Side-chain changes in an antibody Fv designed against EthD

The target is the ethyl tert-butyl ether degradation protein EthD from Gammaproteobacteria. The site comprises the end of a helix, the loop and strand that follow it, and neighbouring residues from earlier in the chain.

Target sequence: MVYARTAFFQGTLTAPERQEFQDYMRAEVVPILQTFPGMQTLQLNFPEVIDPAGPQDLLLMMQHTYADQAAMDAALASERRTLSMHATNKILDKLAILVYHVNFQREALEPSLAK

Starting Fv: VH: QVQLVQSGAEVKKPGSSVKVSCKASGGSFDNHIIIWVRQAPGQGLEWMGRINPLFDTTNYAQKFQGRVTITADKSTTTAYMELSSLRSEDTAVYYCARGGSGGSKFSFADWGQGTLVTVSS VL: DIQMTQSPSTLSASVGDRVTITCRASQSSTLTLAWYQQKPGKAPKLLIYKASNLQSGVPSRFSGSGSGTEFTLTISSLQPDDFATYYCQQRHKTTSTFGQGTKLEIK

Modelled complex:
Amino acid sequence: MVYARTAFFQGTLTAPERQEFQDYMRAEVVPILQTFPGMQTLQLNFPEVIDPAGPQDLLLMMQHTYADQAAMDAALASERRTLSMHATNKILDKLAILVYHVNFQREALEPSLAK
Amino acid sequence: QVQLVQSGAEVKKPGSSVKVSCKASGGSFDNHIIIWVRQAPGQGLEWMGRINPLFDTTNYAQKFQGRVTITADKSTTTAYMELSSLRSEDTAVYYCARGGSGGSKFSFADWGQGTLVTVSS
Amino acid sequence: DIQMTQSPSTLSASVGDRVTITCRASQSSTLTLAWYQQKPGKAPKLLIYKASNLQSGVPSRFSGSGSGTEFTLTISSLQPDDFATYYCQQRHKTTSTFGQGTKLEIK
């Protein structure tokens, strides 16, 4: 069963500040994340449109996946995770951004095919 | 349980400087924001500035820019606030406070006991 | 720096009353908006963080609401221990501001 760790970043940013956050994450954090042991995929999801009922302060949903829980736990215990947390905390402090995580058990299902 | 213990009351002359200490014990220090807030007699709370000890980054309220210096010593888990060129209107109780983590990062549940600084000729 | 306006400046009420205090920020502050209680000679006490989250150990008669630039602190049934001064506080970018305070007095 594939496990996914997802970070949700929240903040109230101006357009220039949002660009700064995105640029920083791409340049300073992603390269460290890409070196996590056992990571299968890494996705950065930047909101375009958020429904009126949704969280208007969402800045980024970042997800990385692992083959099983043991692989995910090992990655999160690694020095690489510590380095990524330190790098990330710098921009969070500067721009008053909050982050929380959700770990998912991932169920991948195939779409139905029409004949 | 986190405790913030501040240095004792001080009496200062106009034109001098004061440095107030704030020692944290019973919890982590580095990744918690420390703020300094003052309260003149009969007045409201006034934010002076902050430090993040992890990055040694500081920010000050415009009113105090150029007169206030906030520092932290991670090895002693102690923050400091120094206010220079003191005037009689700087007479106040000075508080330090420590921010939370996660969702409470920018909110301050832990406060020092306050330090009275009296500026008189 | 961001301006914050509390209203009213002074509020008189009786034990058992429902009380509301408002705070208006010049910028959106939902994620950083906090409410504090302060009694004479004491340090402030955190009541609410992130606009509506009750701090551990705070009685459930306290609640926070609002989003964007307008926020309220509500005390559902006022107790004798609740007569104090209340402050809102928010952080914008790297700086913070307290509201001017609301003194809650016994009627």
């Amino acid at each position: 069963m594939v496990y996914a760790r997802t970070a949700f970043f929240q903040g109230t940013l101006t357009a220039p500040e949002r660009q700064e956050f995105q640029d920083y994450m791409r340049a300073e954090v992603v390269p460290i994340l890409q070196t996590f042991p056992g990571m299968q995929t890494l996705q950065l999801n930047f909101p375009e449109v958020i429904d009126p009922a949704g969280p208007q302060d969402l800045l980024l949903m970042m997800q990385h996946t692992y083959a099983d829980q043991a692989a995910m736990d090992a990655a999160l215990a690694s020095e690489r995770r510590t380095l990524s947390m330190h790098a990330t905390n710098k921009i969070l402090d500067k721009l008053a951004i909050l982050v929380y995580h959700v770990n998912f058990q991932r169920e991948a299902l195939e779409p139905s095919l029409a004949k | 349980q986190v405790q913030l213990v501040q240095s004792g009351a001080e009496v200062k002359k106009p034109g001098s400087s004061v440095k107030v200490s704030c020692k944290a014990s019973g919890g982590s220090f580095d990744n918690h924001i420390i703020i300094w807030v003052r309260q003149a007699p009969g007045q409201g709370l006034e934010w002076m500035g902050r430090i993040n000890p992890l990055f040694d980054t500081t920010n000050y309220a415009q009113k105090f820019q150029g007169r206030v210096t906030i520092t932290a010593d991670k090895s002693t888990t102690t923050a400091y606030m120094e206010l220079s060129s003191l005037r009689s209107e700087d007479t106040a109780v000075y508080y330090c406070a420590r921010g939370g983590s996660g969702g409470s990062k920018f909110s301050f549940a832990d406060w020092g006991q306050g330090t009275l600084v009296t500026v008189s000729s | 720096d961001i301006q914050m306006t509390q209203s009213p400046s002074t509020l008189s009420a009786s034990v058992g009353d429902r009380v509301t205090i408002t705070c208006r920020a010049s910028q959106s502050s939902t994620l950083t908006l906090a409410w504090y209680q302060q009694k004479p000679g004491k340090a402030p006490k955190l009541l609410i963080y992130k606009a509506s989250n009750l701090q551990s150990g705070v009685p459930s008669r306290f609640s926070g609401s609002g989003s964007g630039t307008e926020f309220t602190l509500t005390i559902s049934s006022l107790q004798p221990d609740d007569f104090a001064t209340y402050y809102c506080q928010q952080r914008h970018k790297t700086t913070s501001t307290f509201g001017q305070g609301t003194k809650l007095e016994i009627k």

All structures and binding outcomes come from a computational model that assesses predicted interfaces, not from measurement. Binder residues carry H: (heavy chain) or L: (light chain), and target residues have no prefix. Numbering is sequential along each chain rather than by an antibody scheme. Each round modifies the reference, meaning the best design so far.

Round 1. H:Phe55Leu is scored as a predicted gain. This CDR-H2 residue lies against His86, Asn89 and Lys90 on the target helix, and leucine keeps those contacts while adding Asp93. H:Leu54 also reaches Asn89, and H:Lys105 forms a hydrogen bond to it. The smaller hydrophobic side chain may let the loops settle more closely. The change is kept.

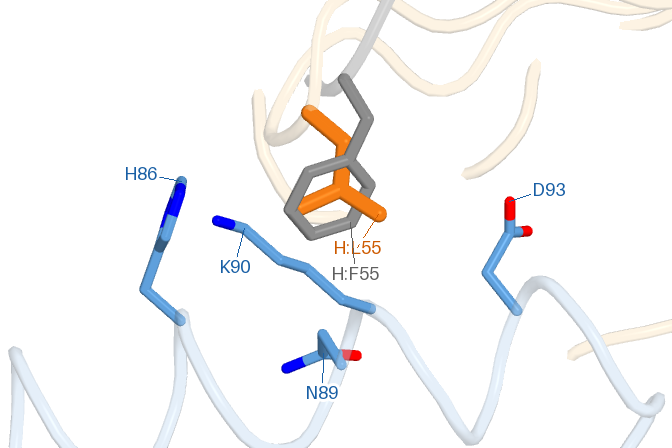
H:Phe55Leu beside His86, Asn89, Lys90 and Asp93, with the old side chain gray, the new one orange and target residues blue. These views use one predicted model apiece and draw its polar contacts as dashes; some don't hold up in repeat predictions, and the text doesn't count them.

Round 2. If tested, H:Leu54Ala is expected to come out about level with the reference. Leucine rests against His86 and Asn89, whereas alanine only grazes His86, and the H:Lys105 hydrogen bond to Asn89 disappears. These contacts apparently contribute little here. The reference stands.

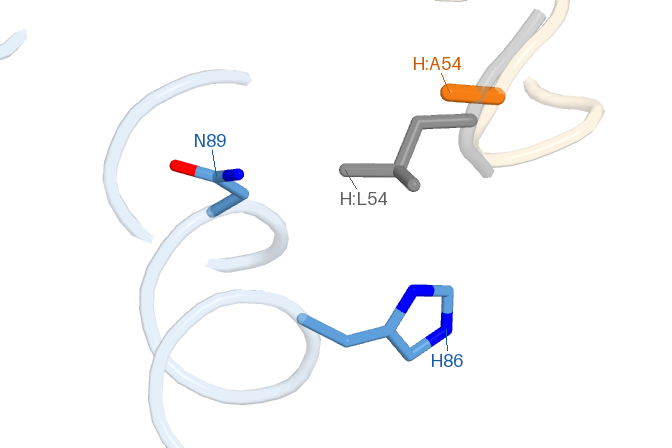
H:Leu54Ala beside His86 and Asn89.

Round 3. H:Ile33Leu with L:Leu31Gly greatly weakens predicted binding. Either side chain at H:33 just brushes Asp93, but glycine in CDR-L1 gives up leucine's contacts with Gln10, Gly11, Asp57 and Leu98. H:Phe106 also loses Ile97, while L:Lys50 gains a hydrogen bond to Gln10. The lost light-chain packing is the likelier cause, and neither change is kept.

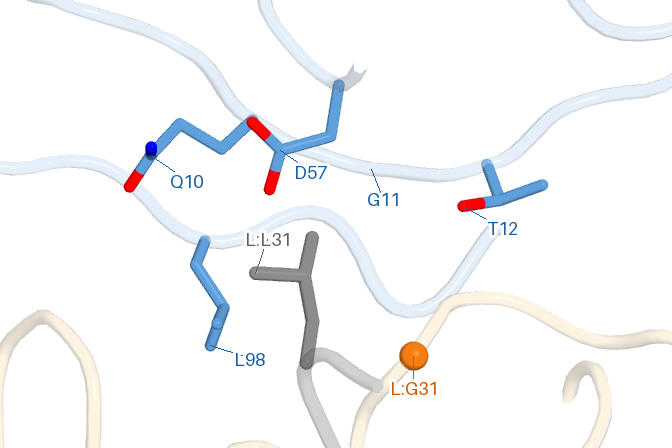
L:Leu31Gly beside Gln10, Gly11, Asp57 and Leu98.

Round 4. In the model's view, H:Leu54His with H:Leu55Ser is a loss for binding. Histidine hydrogen-bonds to His86 but leaves Asn89, and serine retains only Lys90 among leucine's partners. The new polar bond seems insufficient to repay the reduced coverage of the helix. The pair is dropped.

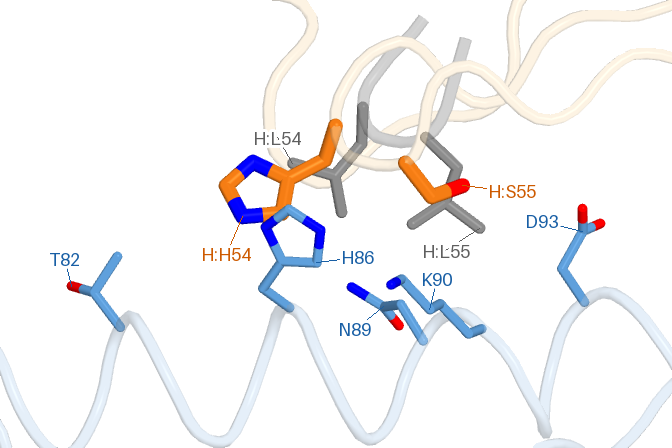
H:Leu54His and H:Leu55Ser beside His86, Asn89, Lys90 and Asp93.

Round 5. The binder with H:Gly103Pro is predicted to be comparable to the reference. Glycine and proline alike make only marginal contact with Leu98, suggesting that CDR-H3 tolerates a stiffer backbone here. The reference is unchanged.

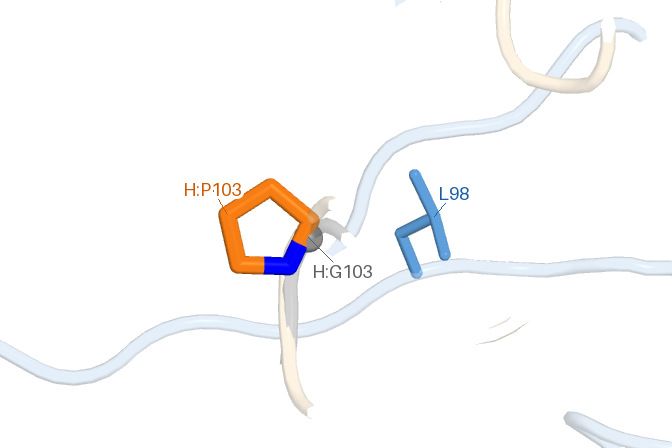
H:Gly103Pro beside Leu98.

Round 6. H:Leu54Phe with H:Lys105Arg is scored as a predicted gain. Phenylalanine keeps His86 and Asn89 and extends to Met85, while arginine preserves lysine's hydrogen bond to Asn89. The broad ring against the helix is a plausible source of the gain, although the changes are not separated. Both are carried forward.

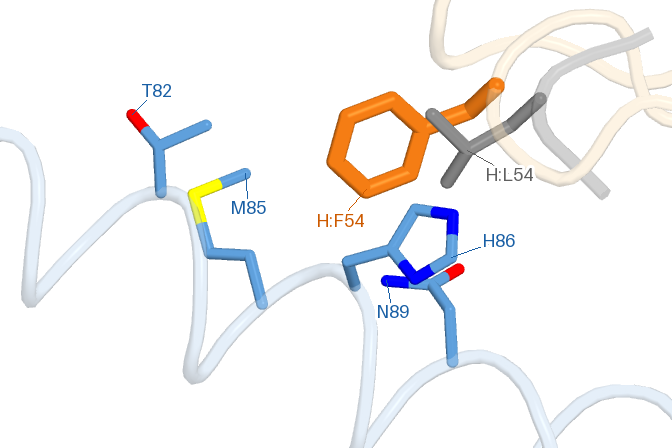
H:Leu54Phe beside Met85, His86 and Asn89.

Round 7. If tested together, H:Arg105Glu, H:Phe106Ile and L:Thr32Met are expected to fall far behind the reference. Glutamate loses the Asn89 hydrogen bond, and isoleucine holds Leu98 but not Ala96 or Ile97. The pose shifts, and L:Leu31 leaves Gly11. New contacts, including methionine against Leu98 and hydrogen bonds from H:Asn52 to Asp93 and H:Ser104 to the Ile97 backbone, apparently fail to compensate. None of the changes is kept.

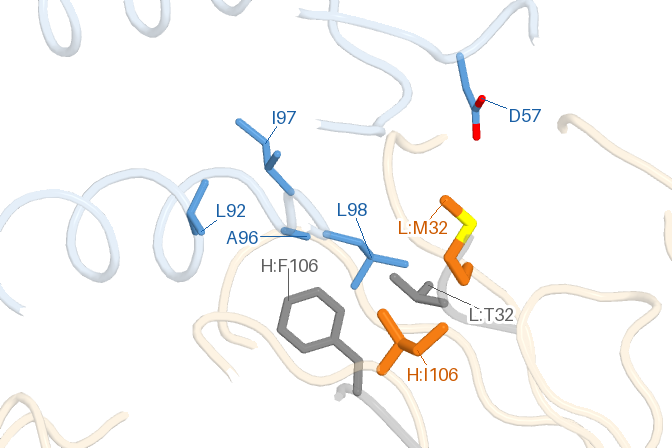
H:Phe106Ile and L:Thr32Met beside Ala96, Ile97 and Leu98.

Round 8. Combining H:Gly99Ala, H:Gly103Pro and L:Ser52Thr improves predicted binding. Positions H:99 and L:52 have no stable target contact before or after, and H:103 still only skims Leu98. Elsewhere, H:Asn52 gains a hydrogen bond to Asp93 and H:Arg105 meets Leu98, while H:Phe54 loses Met85 and L:Leu31 loses Asp57. Replacing glycines may steady CDR-H3, though proline alone is neutral in round 5. All three changes enter the reference.

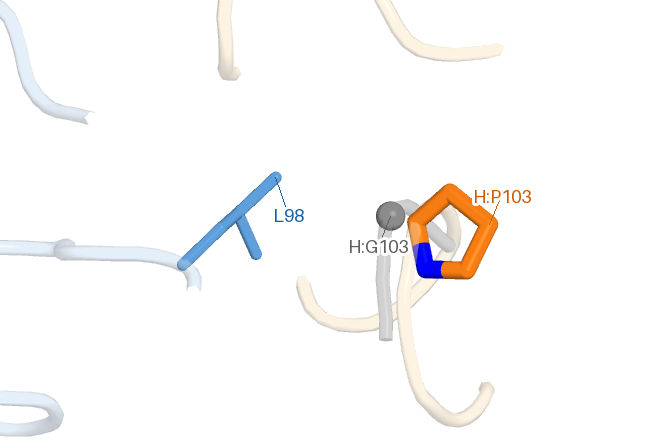
H:Gly103Pro with Leu98 of the target.

Round 9. As modelled, H:Phe54Val with L:Thr94Asn is a large loss for binding. Valine still touches His86 but lacks phenylalanine's backbone hydrogen bond to it and its contact with Asn89. H:Leu55 also loses Asn89 and Asp93. Position L:94 stays at the fringe of Asp93 and Lys94, so the loosened CDR-H2 is the more probable cause. The reference stands.

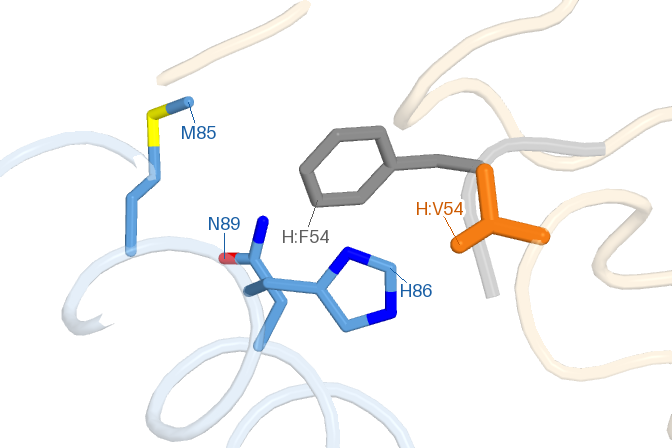
H:Phe54Val beside Met85, His86 and Asn89.

Round 10. The binder with H:Ile33Pro and H:Phe54Leu is predicted to be weaker than the reference. Proline loses isoleucine's faint contact with Asp93, and the H:Asn52 hydrogen bond to that residue goes too. Leucine only grazes His86 and Asn89, where the ring sits closely. Added contacts of L:Leu31 with Asp57 and L:Thr94 with Lys94 appear not to offset this. Both changes are discarded.

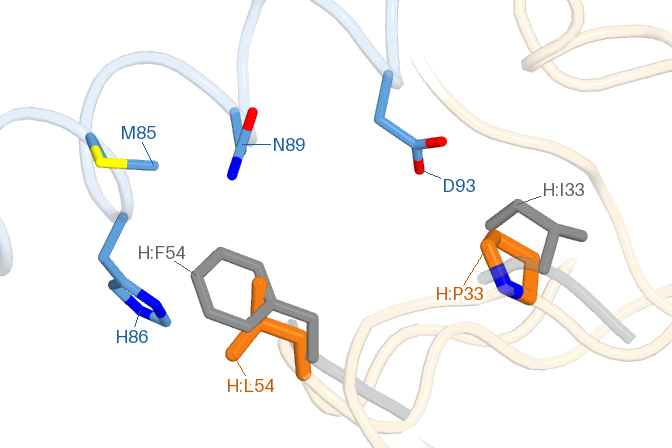
H:Ile33Pro and H:Phe54Leu beside His86, Asn89 and Asp93.

Round 11. L:Ser28Thr with L:Arg91Lys is scored as a large predicted loss. Threonine makes fuller contact with Thr12, and lysine keeps arginine's salt bridge to Asp93 and hydrogen bond to its backbone. Only the contact of H:Leu55 with Asp93 disappears, so the contacts do not explain the size of the loss. Arginine's flat guanidinium group may fit better. Neither change is kept.

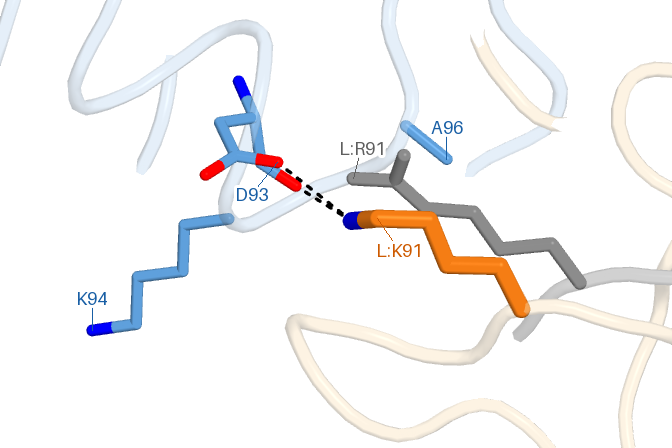
L:Arg91Lys beside Asp93, Lys94 and Ala96.

Round 12. If tested together, H:Asn52Thr, H:Leu55Tyr and L:Lys50Leu are expected to trail the reference by a wide margin. Threonine loses the hydrogen bond to Asp93, and tyrosine also leaves Asp93 while bonding to the His86 backbone. Position L:50 contacts Leu98 either way. H:Asn31 gains a hydrogen bond to His86, but H:Phe54 loses Asn89 and H:Arg105 loses Leu98. Reduced engagement of Asp93 may be responsible, and the set is dropped.

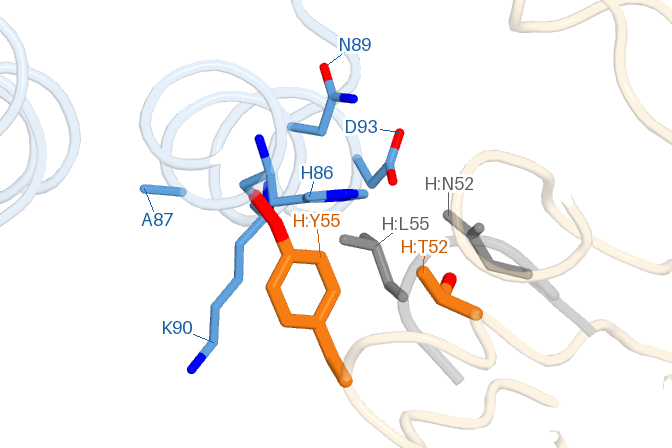
H:Asn52Thr and H:Leu55Tyr beside His86, Asn89, Lys90 and Asp93.

Round 13. H:Phe106Gln sharply weakens predicted binding. The CDR-H3 phenylalanine spans Ala96, Ile97 and Leu98, whereas glutamine reaches only Leu98, although L:Leu31 regains Asp57. A flexible polar amide probably suits this nonpolar stretch poorly. Phenylalanine stays.

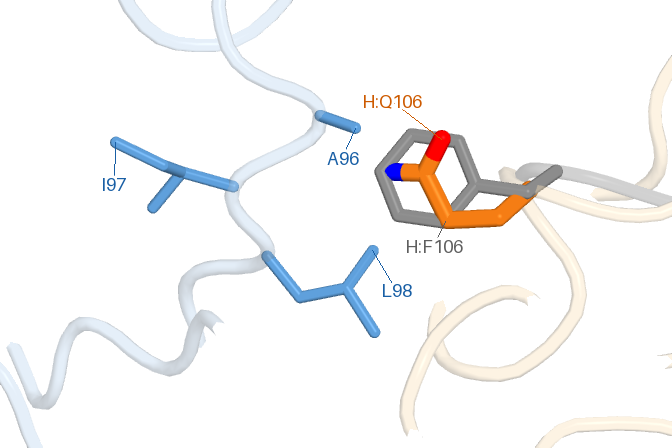
H:Phe106Gln beside Ala96, Ile97 and Leu98.

Round 14. By the model's reckoning, H:Leu55Lys with L:Lys93Asp is a large loss for binding. The complex cannot be placed reliably, so its new contacts are unknown. In the reference, H:Leu55 lies against the helix, including Lys90, and L:Lys93 forms a salt bridge with Glu17. Each change could therefore bring like charges together. Neither is kept.

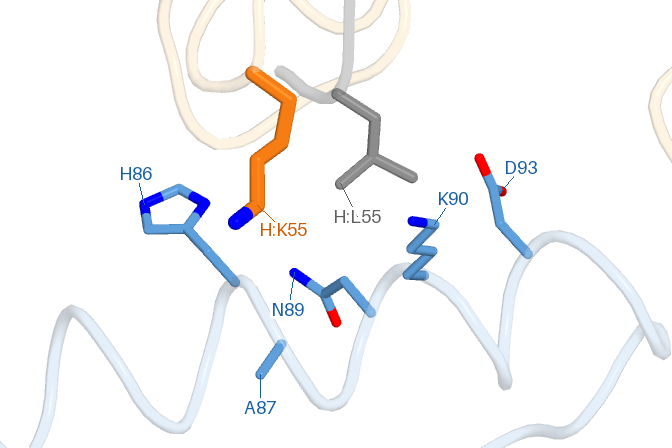
H:Leu55Lys with His86, Asn89, Lys90 and Asp93.

Round 15. The binder with H:Asn31Asp and H:Arg105Lys is predicted to be stronger than the reference. Position H:31 has no lasting target contact in either form. Lysine keeps Leu98 but lacks arginine's hydrogen bond to Asn89, and L:Leu31 loses Leu98. The contacts do not account for the gain. Both changes are carried forward.

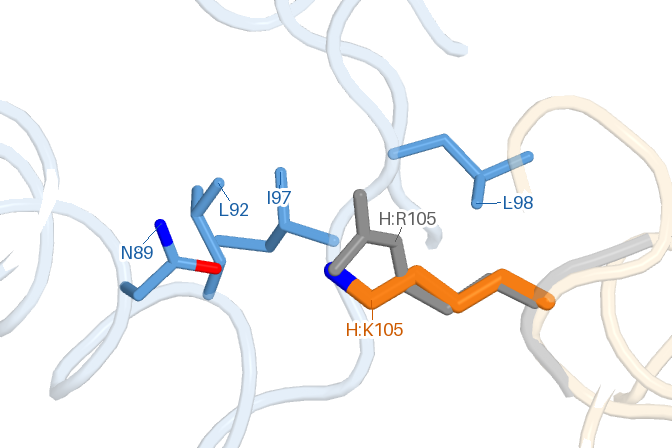
H:Arg105Lys beside Asn89, Leu92, Ile97 and Leu98.

Round 16. H:Phe106Trp is scored as a predicted loss. Tryptophan keeps phenylalanine's partners, adds Leu92 and Asp93, and hydrogen-bonds to the Ala96 backbone. However, H:Lys105 trades Leu98 for a hydrogen bond to Asn89, and the salt bridge between L:Lys93 and Glu17 breaks. The larger ring may disturb the wider fit. The reference stands.

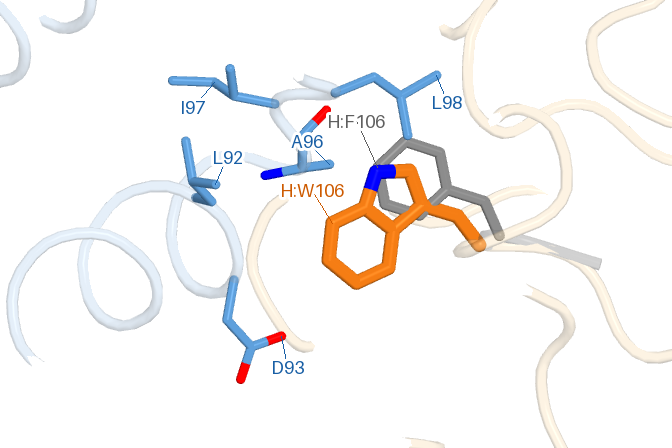
H:Phe106Trp beside Leu92, Asp93, Ala96, Ile97 and Leu98.

Round 17. If tested, H:His32Phe is expected to come out behind the reference. Neither residue makes steady target contact from CDR-H1, yet H:Asn52 loses its bond to Asp93 and H:Phe54 its packing against His86 and Asn89. L:Leu31 gains Leu98 and L:Thr94 gains Lys94. Histidine may help to position CDR-H2 indirectly, and it is retained.

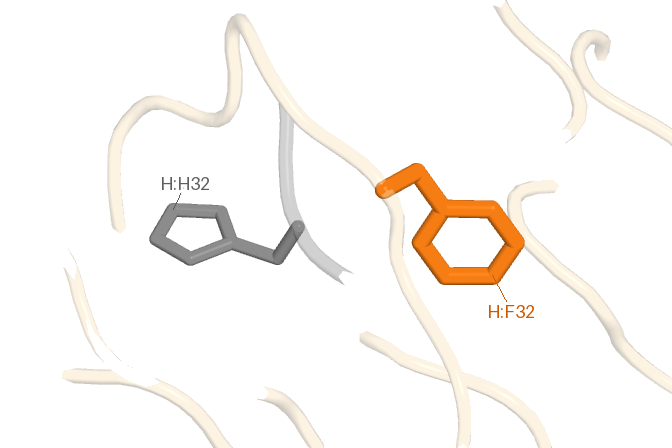
H:His32Phe, with no target residue near enough to be drawn.

The best design overall is that of round 15, which has a confidently modelled interface and is predicted to bind far better than the start. It carries H:Asn31Asp, H:Leu54Phe, H:Phe55Leu, H:Gly99Ala, H:Gly103Pro and L:Ser52Thr, with H:105 back at its original lysine.

Final Fv: VH: QVQLVQSGAEVKKPGSSVKVSCKASGGSFDDHIIIWVRQAPGQGLEWMGRINPFLDTTNYAQKFQGRVTITADKSTTTAYMELSSLRSEDTAVYYCARAGSGPSKFSFADWGQGTLVTVSS VL: DIQMTQSPSTLSASVGDRVTITCRASQSSTLTLAWYQQKPGKAPKLLIYKATNLQSGVPSRFSGSGSGTEFTLTISSLQPDDFATYYCQQRHKTTSTFGQGTKLEIK

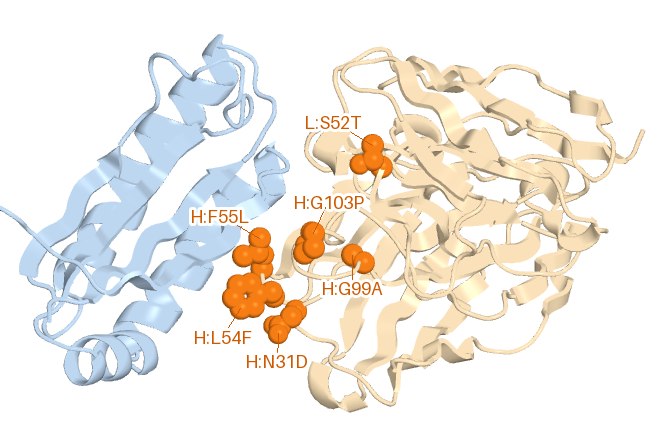
The final complex, with the target pale blue, the binder pale orange and side chains that differ from the start as orange spheres.

Against this target, the predictions favor a polar cluster around Asp93 flanked by hydrophobic packing. H:Arg50 and L:Arg91 supply salt bridges to Asp93, and H:Asn52 adds a hydrogen bond. Along the helix from His86 to Asp93, the favored pairing is phenylalanine at H:54 and leucine at H:55. Over Ala96, Ile97 and Leu98, phenylalanine at H:106 is preferred to both polar glutamine and bulkier tryptophan, each tried alone. L:Leu31 covers Gln10 and Gly11, lysines at H:105 and L:50 lie against Leu98, and L:Lys93 offers Glu17 a positive charge. Behind the interface, histidine is preferred to phenylalanine at H:32, and fewer glycines in CDR-H3 may help.

With less certainty, because the changes come in combinations, the predictions disfavor shrinking H:Phe54, removing the L:Leu31 side chain, replacing L:Arg91 with lysine, and placing like charges opposite Lys90 or Glu17. They also tend not to reward extra hydrogen bonds that come at the cost of existing packing or salt bridges.